# Substitutions in an antibody Fv designed against a bacterial protein implicated in iron transport

Target sequence: MDDFDKDANKILEQLSHFFENFWADTDVDLFEDCLIVILPDGLQYLINKHGPTHQIWISSPFTGGHHFKQKQDTWIHTRTNEQLEHFLQHEKNNHAS

Starting Fv: VH: EVQLVESGGGLVQPGGSLRLSCVASGFTFYIIKSNWVRQAPGKGLEWLSYILRRKGRTYYADSVKGRFTISRDNAKNSMYLQMNSLRAEDTAVYYCVRQYPKYGDSGYPNVHFSWGQGTLVTVSS VL: DIVMTQSPLSLPVTPGEPASISCRSSQSMPPSPNNRIDWYLQKPGQSPQLLIYLISELESGVPDRFSGSGSGTDFTLKISRVEAEDVGVYYCMQNRRRITFGQGTRLEIK

Predicted starting complex, target first:
């Protein structure tokens, strides 16, 4: 398991906890390459490791595709420089009821 | 490589009940949602219900809400549809449809669907 | 709920000629890659078979005479040259919260 795989698995696990604990009534399931999140109304996030680029990719049901690259201990949006955690908090604030 | 086999269809009188089953085999893919879809003779496709794998939350089309109950047994790779208070308009082929992630060239997981062969339900006096 | 409306519902085509089927959603589809519009062909007595997924992606084993396009609320399936094996009912399907289908377009050789 290379360093990217270890760090990506860690962040996917952290994101699983974020959705389970802080976004009410989500159905969350994590397996090797993909975190699957089903919102209360049936909308879905798919969050995957992208090995070729060493990135975490997020398919948001609201805002589309997003790519995050690792910078030290954080994950940064490749186009906006937003931290992954702040991105998800904004998604929750804008779209969770 | 994934095979879905429905069973439990048949002839039933109006007001009666049937229980459909769907068993998956040859399968290693993760399931996002498990669905029932029906098609009345000569008509289009109608989504009826889905159930989520982990927590088992359920959703229903208005046409069957209150009469049909979807359930699953993860240990048996099986899904069920309990159909009560059947009406003539419920006559249809019933399909088991499983939604799962599958990677293609885009780098994002696509959402793919596996369909069973269907089981016929006929509601007639 | 998102209503999918297909046009035309009946499509007689001369063999070798092009065909075009339109599908309109009642709500704008989200940005890529969540703009999940699929096209299916159902031949008599068979389950629907996938032709195009994610608006324009050709499923493995499907002839390249099939293509898909669209954005927002308007989506199109095209067949560049219709063959006898293409006869059947074509459905568009959306997959946002739950799947819903267009009414179907019956393609027939005239």
């Amino acid at each position: 398991m290379d360093d990217f795989d270890k760090d990506a698995n860690k962040i996917l696990e952290q994101l699983s906890h974020f959705f389970e604990n802080f976004w009410a009534d989500t159905d969350v399931d994590l397996f090797e390459d993909c975190l699957i999140v089903i919102l209360p109304d049936g909308l879905q996030y798919l969050i995957n490791k992208h090995g070729p680029t060493h990135q975490i990719w997020i398919s948001s049901p609201f805002t589309g595709g997003h790519h995050f690259k690792q910078k030290q201990d954080t994950w940064i949006h490749t186009r906006t420089n937003e931290q992954l955690e702040h991105f998800l908090q904004h998604e929750k604030n804008n779209h969770a009821s | 490589e994934v095979q879905l086999v429905e069973s439990g269809g048949g002839l039933v009188q109006p007001g009666g009940s049937l229980r459909l089953s769907c068993v998956a085999s040859g399968f290693t893919f993760y399931i996002i949602k498990s669905n029932w879809v029906r098609q009345a003779p000569g008509k289009g496709l109608e989504w009826l219900s889905y159930i989520l794998r982990r927590k088992g939350r359920t959703y229903y089309a208005d046409s069957v809400k209150g009469r049909f109950t979807i359930s699953r047994d993860n240990a048996k790779n099986s899904m069920y549809l309990q159909m009560n208070s059947l009406r003539a308009e419920d006559t249809a082929v019933y399909y088991c449809v499983r939604q799962y992630p599958k990677y293609g060239d885009s780098g994002y997981p696509n959402v793919h669907f596996s369909w069973g062969q269907g089981t016929l339900v006929t509601v007639s006096s | 709920d998102i209503v999918m409306t297909q046009s035309p519902l009946s499509l007689p085509v001369t063999p070798g000629e092009p065909a075009s089927i339109s599908c309109r959603s009642s709500q704008s589809m989200p940005p890529s890659p969540n703009n999940r519009i699929d096209w299916y062909l159902q031949k008599p007595g068979q389950s629907p078979q996938l032709l195009i997924y994610l608006i324009s992606e050709l499923e493995s084993g499907v002839p390249d005479r099939f293509s898909g396009s669209g954005s927002g609320t308007d989506f199109t399936l095209k067949i560049s040259r219709v063959e006898a094996e293409d006869v059947g009912v074509y459905y568009c399907m959306q997959n946002r919260r739950r799947i819903t289908f267009g009414q179907g377009t019956r393609l027939e050789i005239k």

The site lay mainly on the target's strands and adjoining loops. It included acidic residues (E20, D25, D27, D29, D33, D41), hydrophobic side chains (F31, I36, I38, L43, L46, W57) and the polar N48. Binder residues are marked VH or VL, and all others are the target's. Numbering is sequential along each chain, rather than by an antibody scheme.

All structures and outcomes came from computational prediction, not laboratory measurement. Each candidate was compared with the parent, the best design up to that point.

## VL N95H

VL N95H left predicted binding about the same. In CDR-L3, asparagine had only grazed Q44, whereas the histidine hydrogen-bonded to it through its own backbone. VL R97 lost its packing against D41, and the starting design remained the parent.

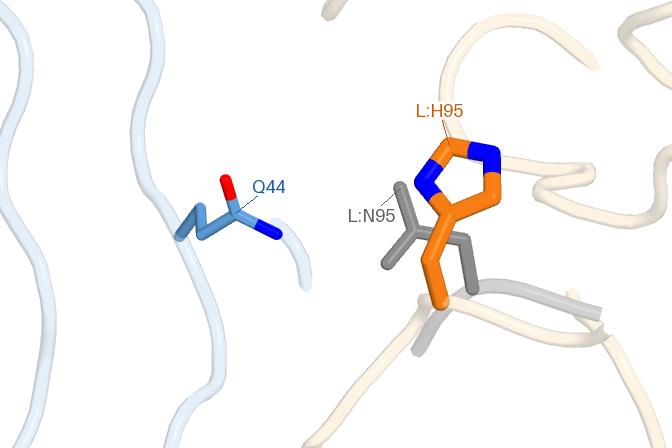
VL N95H beside target Q44, with the old side chain gray, the new one orange and target residues blue. Each close-up shows one of several predicted models, with close polar atoms joined by dashes; the text follows the consensus of the predictions, so the two can differ.

## VH Y50F

VH Y50F was predicted to weaken binding and was dropped. This CDR-H2 tyrosine had lightly touched D41 and G42, while phenylalanine made no consistent contact. The hydroxyl may have suited this polar edge, although such faint contacts explained little.

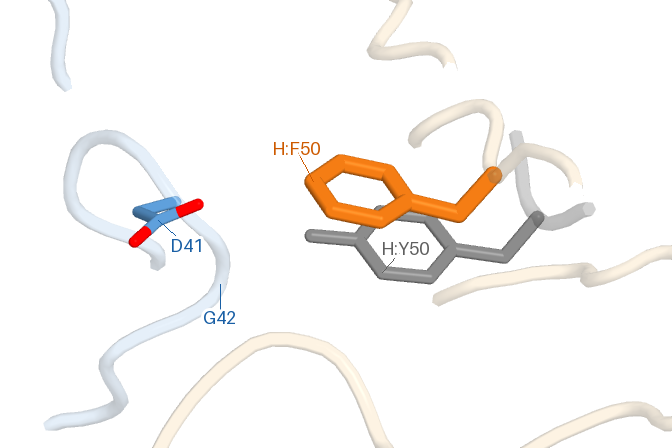
VH Y50F with target D41 and G42.

## VH Y30R

VH Y30R was computed to be favorable and became the parent. In CDR-H1, tyrosine had packed against F31 and I36. Arginine gave up I36, kept F31 and formed a salt bridge with D33. Its long aliphatic stem and charged tip plausibly suited a spot where an aromatic ring adjoined a carboxylate.

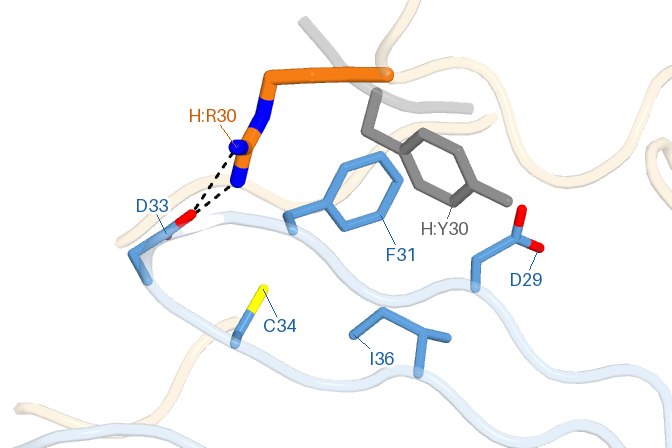
VH Y30R with target D29, F31, D33, C34 and I36.

## VH R57P

VH R57P was predicted to bind far worse and was discarded. The CDR-H2 arginine had hydrogen-bonded to the D25 backbone, but proline only brushed P40. VL R97 also lost packing against D41 and G42. Proline restricts the backbone and lacks an amide hydrogen, so it may have distorted the loop.

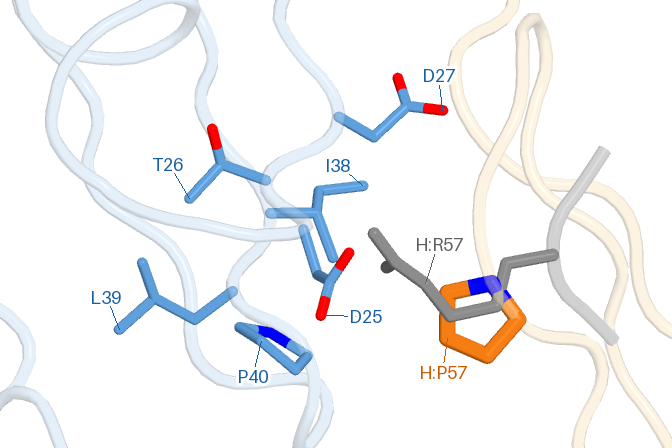
VH R57P with target D25, T26, D27, I38, L39 and P40.

## VH P101V

VH P101V was inferior by the score and was not retained. The CDR-H3 proline had rested against F31, C34 and I36, of which valine kept only I36. New packing appeared elsewhere, but VH Y103 lost a hydrogen bond to D33. The compact ring probably fitted this hydrophobic patch better than a branched side chain.

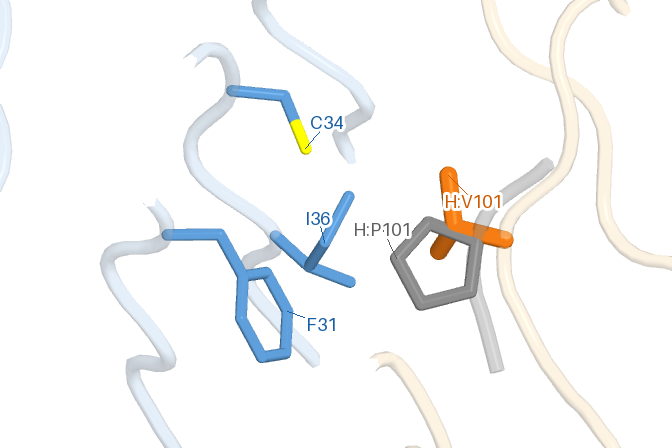
VH P101V with target F31, C34 and I36.

## VH R54N

VH R54N was computed to be strongly unfavorable, so the parent stood. In CDR-H2, arginine had formed a salt bridge with E20, packed against D27 and hydrogen-bonded to the V28 backbone. Asparagine instead touched L30 and bonded to D29 through its own backbone. It apparently lacked the reach and charge to hold E20.

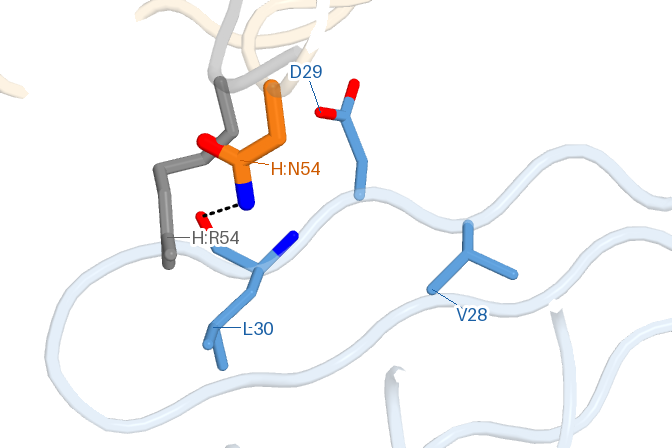
VH R54N with target V28, D29 and L30, the old binder laid onto the new pose.

## VH L52S

VH L52S gave an expected weaker binder and was set aside. The CDR-H2 leucine had spanned D27 and I38, while serine reached only D27. VH Y50 picked up contacts with both, but the VH R30 salt bridge and some VH I32 packing disappeared. Serine was probably too small and polar to cover I38.

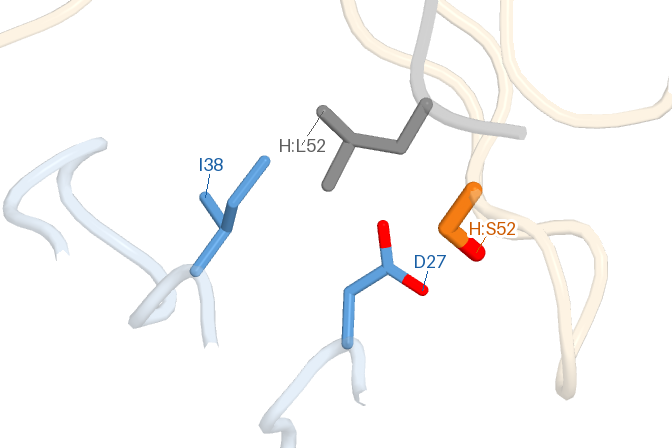
VH L52S with target D27 and I38.

## VH I32L

VH I32L was predicted to bind worse and was dropped. Isoleucine in CDR-H1 had contacted D29, F31 and I36, whereas leucine retained only I36. VH P101 also lost C34, although VH K33 gained contacts with I38 and G42. Since the two side chains are isomers, branching seemed to matter more than hydrophobicity alone.

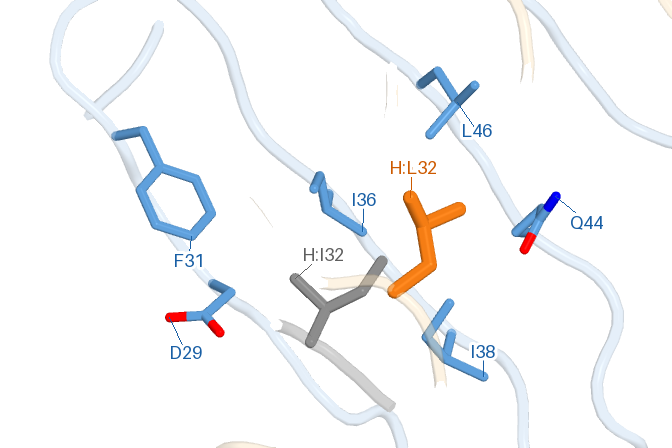
VH I32L with target D29, F31, I36, I38, Q44 and L46.

## VH Y103F

VH Y103F was computed to be roughly neutral, and the parent was kept. In CDR-H3, phenylalanine preserved the tyrosine's packing against D33 and N48 but lost its hydrogen bonds to D33. Those bonds evidently added little, perhaps because water could satisfy the same groups.

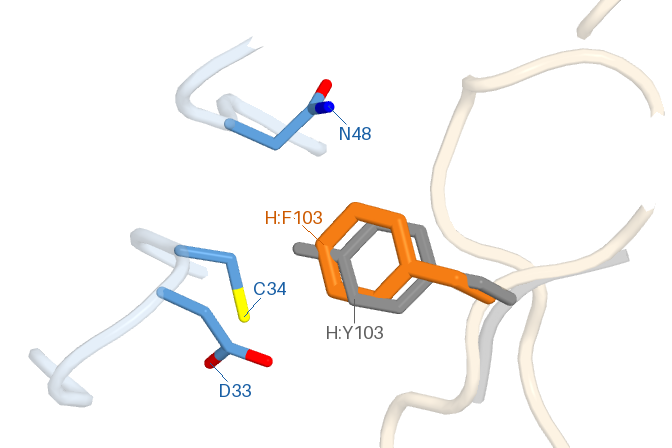
VH Y103F with target D33, C34 and N48.

## VH R54Y

VH R54Y was far inferior by the score and was discarded. Arginine had engaged E20, D27 and V28, but with tyrosine the complex could not be placed reliably, so no new contacts could be assigned. A neutral ring presumably could not replace the salt bridge.

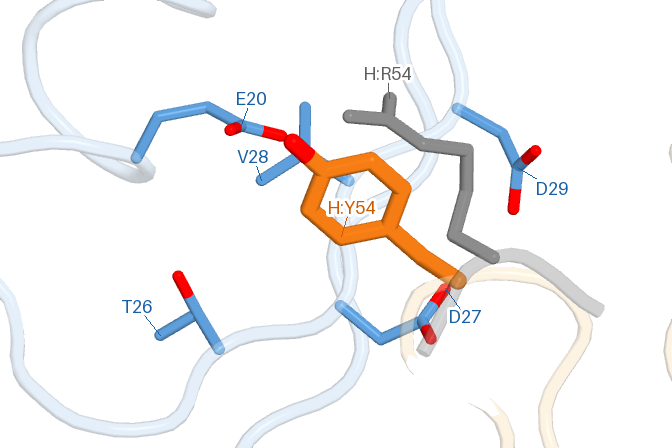
VH R54Y with target E20, T26, D27, V28 and D29, the variant laid onto the earlier design's pose.

## VH L52D

VH L52D was predicted to weaken binding greatly and was not retained. Aspartate lost the leucine's contact with I38 and set a negative charge against D27. The VH R30 salt bridge and the backbone bond from VH K55 to D27 also disappeared. Repulsion likely explained why it fared worse than serine.

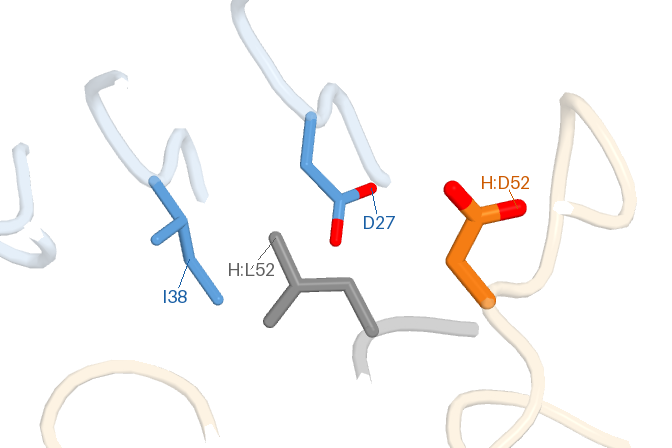
VH L52D with target D27 and I38.

## VH N110P

VH N110P made little difference to predicted binding, leaving the parent in place. The CDR-H3 asparagine had skimmed L46, and proline had no stable contact. VH Y108 and VH P109 gained packing while VH Y103 lost contacts with D33 and N48, changes that may have offset each other.

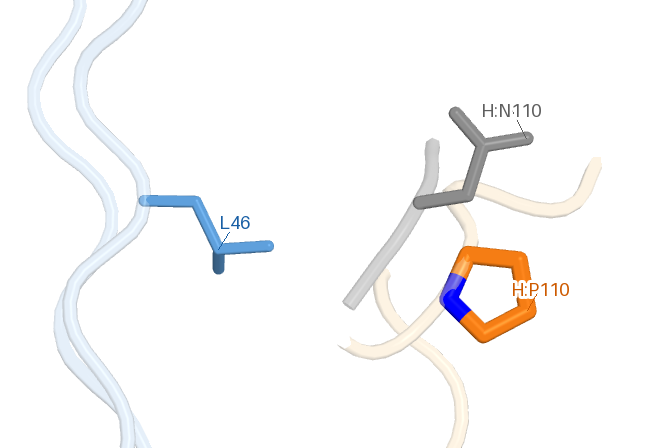
VH N110P with target L46.

## VH G107N

VH G107N was about level with the parent by the score and was not adopted. The CDR-H3 glycine had hydrogen-bonded to N48 through its backbone. Asparagine lost that bond and made only glancing contact with N48, H50 and W57, suggesting that neither glycine nor its bond was essential.

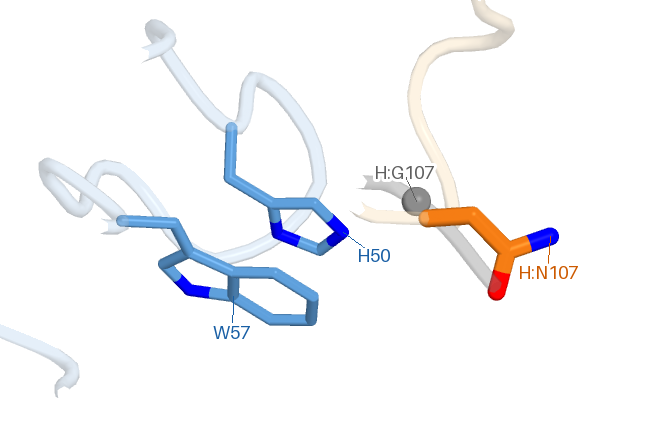
VH G107N with target H50 and W57.

## VH R53Y

VH R53Y was expected to be a much weaker binder and was dropped. The CDR-H2 arginine had formed a salt bridge with D29, whereas tyrosine found no lasting partner. Contacts made by VH R30, VH P101 and VH Y103 were also lost, suggesting that the charge pair helped position neighboring loops.

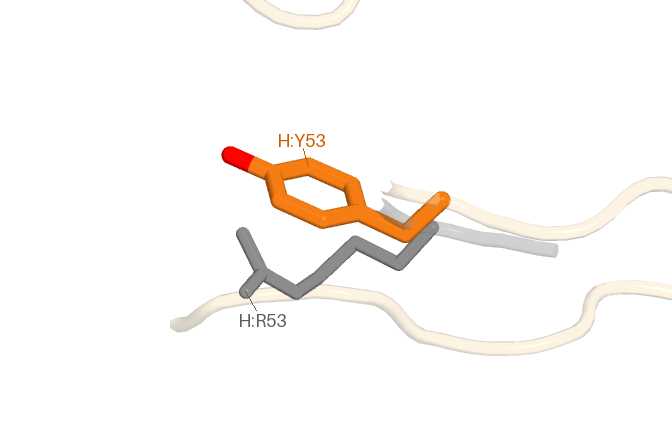
VH R53Y, the old binder laid onto the new pose, with no target residue close enough to be drawn.

## VH R54H

VH R54H was computed to be highly unfavorable and was discarded. Histidine exchanged the arginine's contacts with E20, D27 and V28 for a backbone bond to D29 and packing against D29 and L30. New salt bridges from VH K55 to E20 and VH R30 to E32 did not compensate. Like asparagine and tyrosine, the mostly neutral histidine seemed unable to stand in for a long cation.

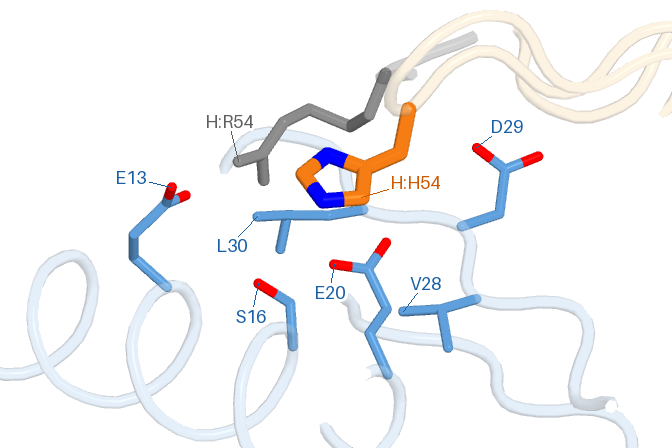
VH R54H with target E13, S16, E20, V28, D29 and L30, the old binder laid onto the new pose.

## VH R57G

VH R57G left predicted binding essentially unchanged, and the parent stayed. Glycine lost the hydrogen bond to the D25 backbone and made no persistent contact. The arginine side chain thus appeared dispensable, pointing to backbone constraint as the likelier cost of proline here.

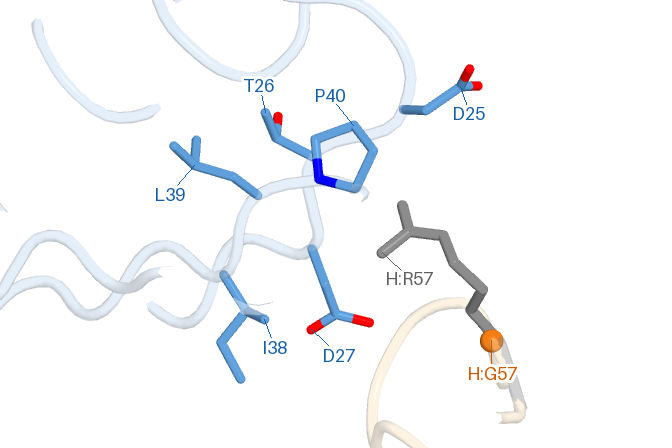
VH R57G with target D25, T26, D27, I38, L39 and P40.

## VH P109A

VH P109A was predicted to strengthen binding and became the parent. In CDR-H3, alanine kept the proline's packing against N48 and added a backbone hydrogen bond to it, plausibly through the amide hydrogen that proline lacks. VH Y108 gained packing against I58 and H67 but left S59. VH V111 lost L46, and VL N34 lost its bond to S59.

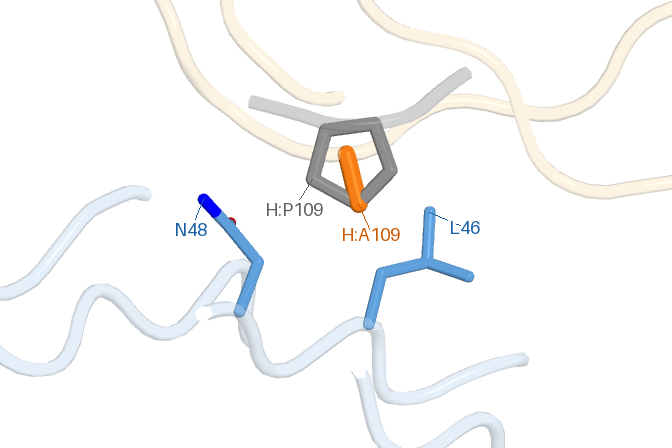
VH P109A with target L46 and N48.

## The resulting design

The best design combined VH Y30R and VH P109A. It was predicted to bind far better than the start, and its interface was modelled with confidence.

Final Fv: VH: EVQLVESGGGLVQPGGSLRLSCVASGFTFRIIKSNWVRQAPGKGLEWLSYILRRKGRTYYADSVKGRFTISRDNAKNSMYLQMNSLRAEDTAVYYCVRQYPKYGDSGYANVHFSWGQGTLVTVSS VL: DIVMTQSPLSLPVTPGEPASISCRSSQSMPPSPNNRIDWYLQKPGQSPQLLIYLISELESGVPDRFSGSGSGTDFTLKISRVEAEDVGVYYCMQNRRRITFGQGTRLEIK

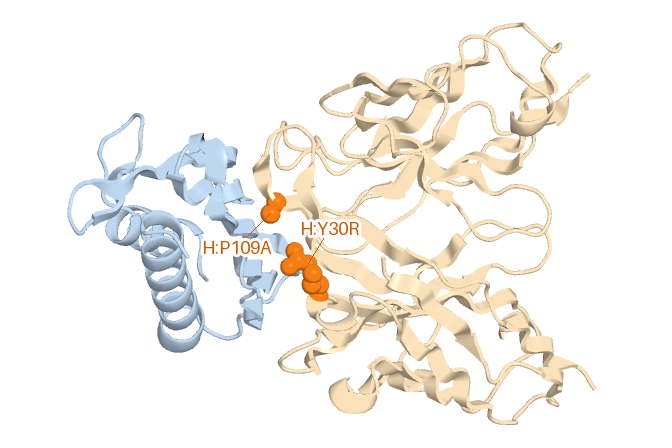
The whole final complex, with the target pale blue, the binder pale orange and side chains that differ from the start as orange spheres.

## What the predictions favored

The predictions favored long, positive side chains facing the target's acids: VH R54 at E20, VH R53 at D29 and VH R30 at D33. Next to these, they favored closely fitted hydrophobic residues, with VH I32 and VH P101 over F31 and I36, and VH L52 over I38. At N48, the preferred residue was alanine at VH 109, small and with a backbone free to hydrogen-bond.

VH Y108 against W57 and H67, VL P33 against S59, and VL R96 and VL R97 around L43 and D41 also contributed contacts, but were never varied. VL 95, VH 107 and VH 110 tolerated the substitutions tried, as did VH 103 with its ring preserved.

The predictions argued against neutral replacements at VH 53 or VH 54, a small polar or especially an acidic residue at VH 52, and proline at VH 57. Even conservative changes were computed to be unfavorable where they removed the VH Y50 hydroxyl or reshaped the side chains covering F31 and I36 from VH 32 and VH 101.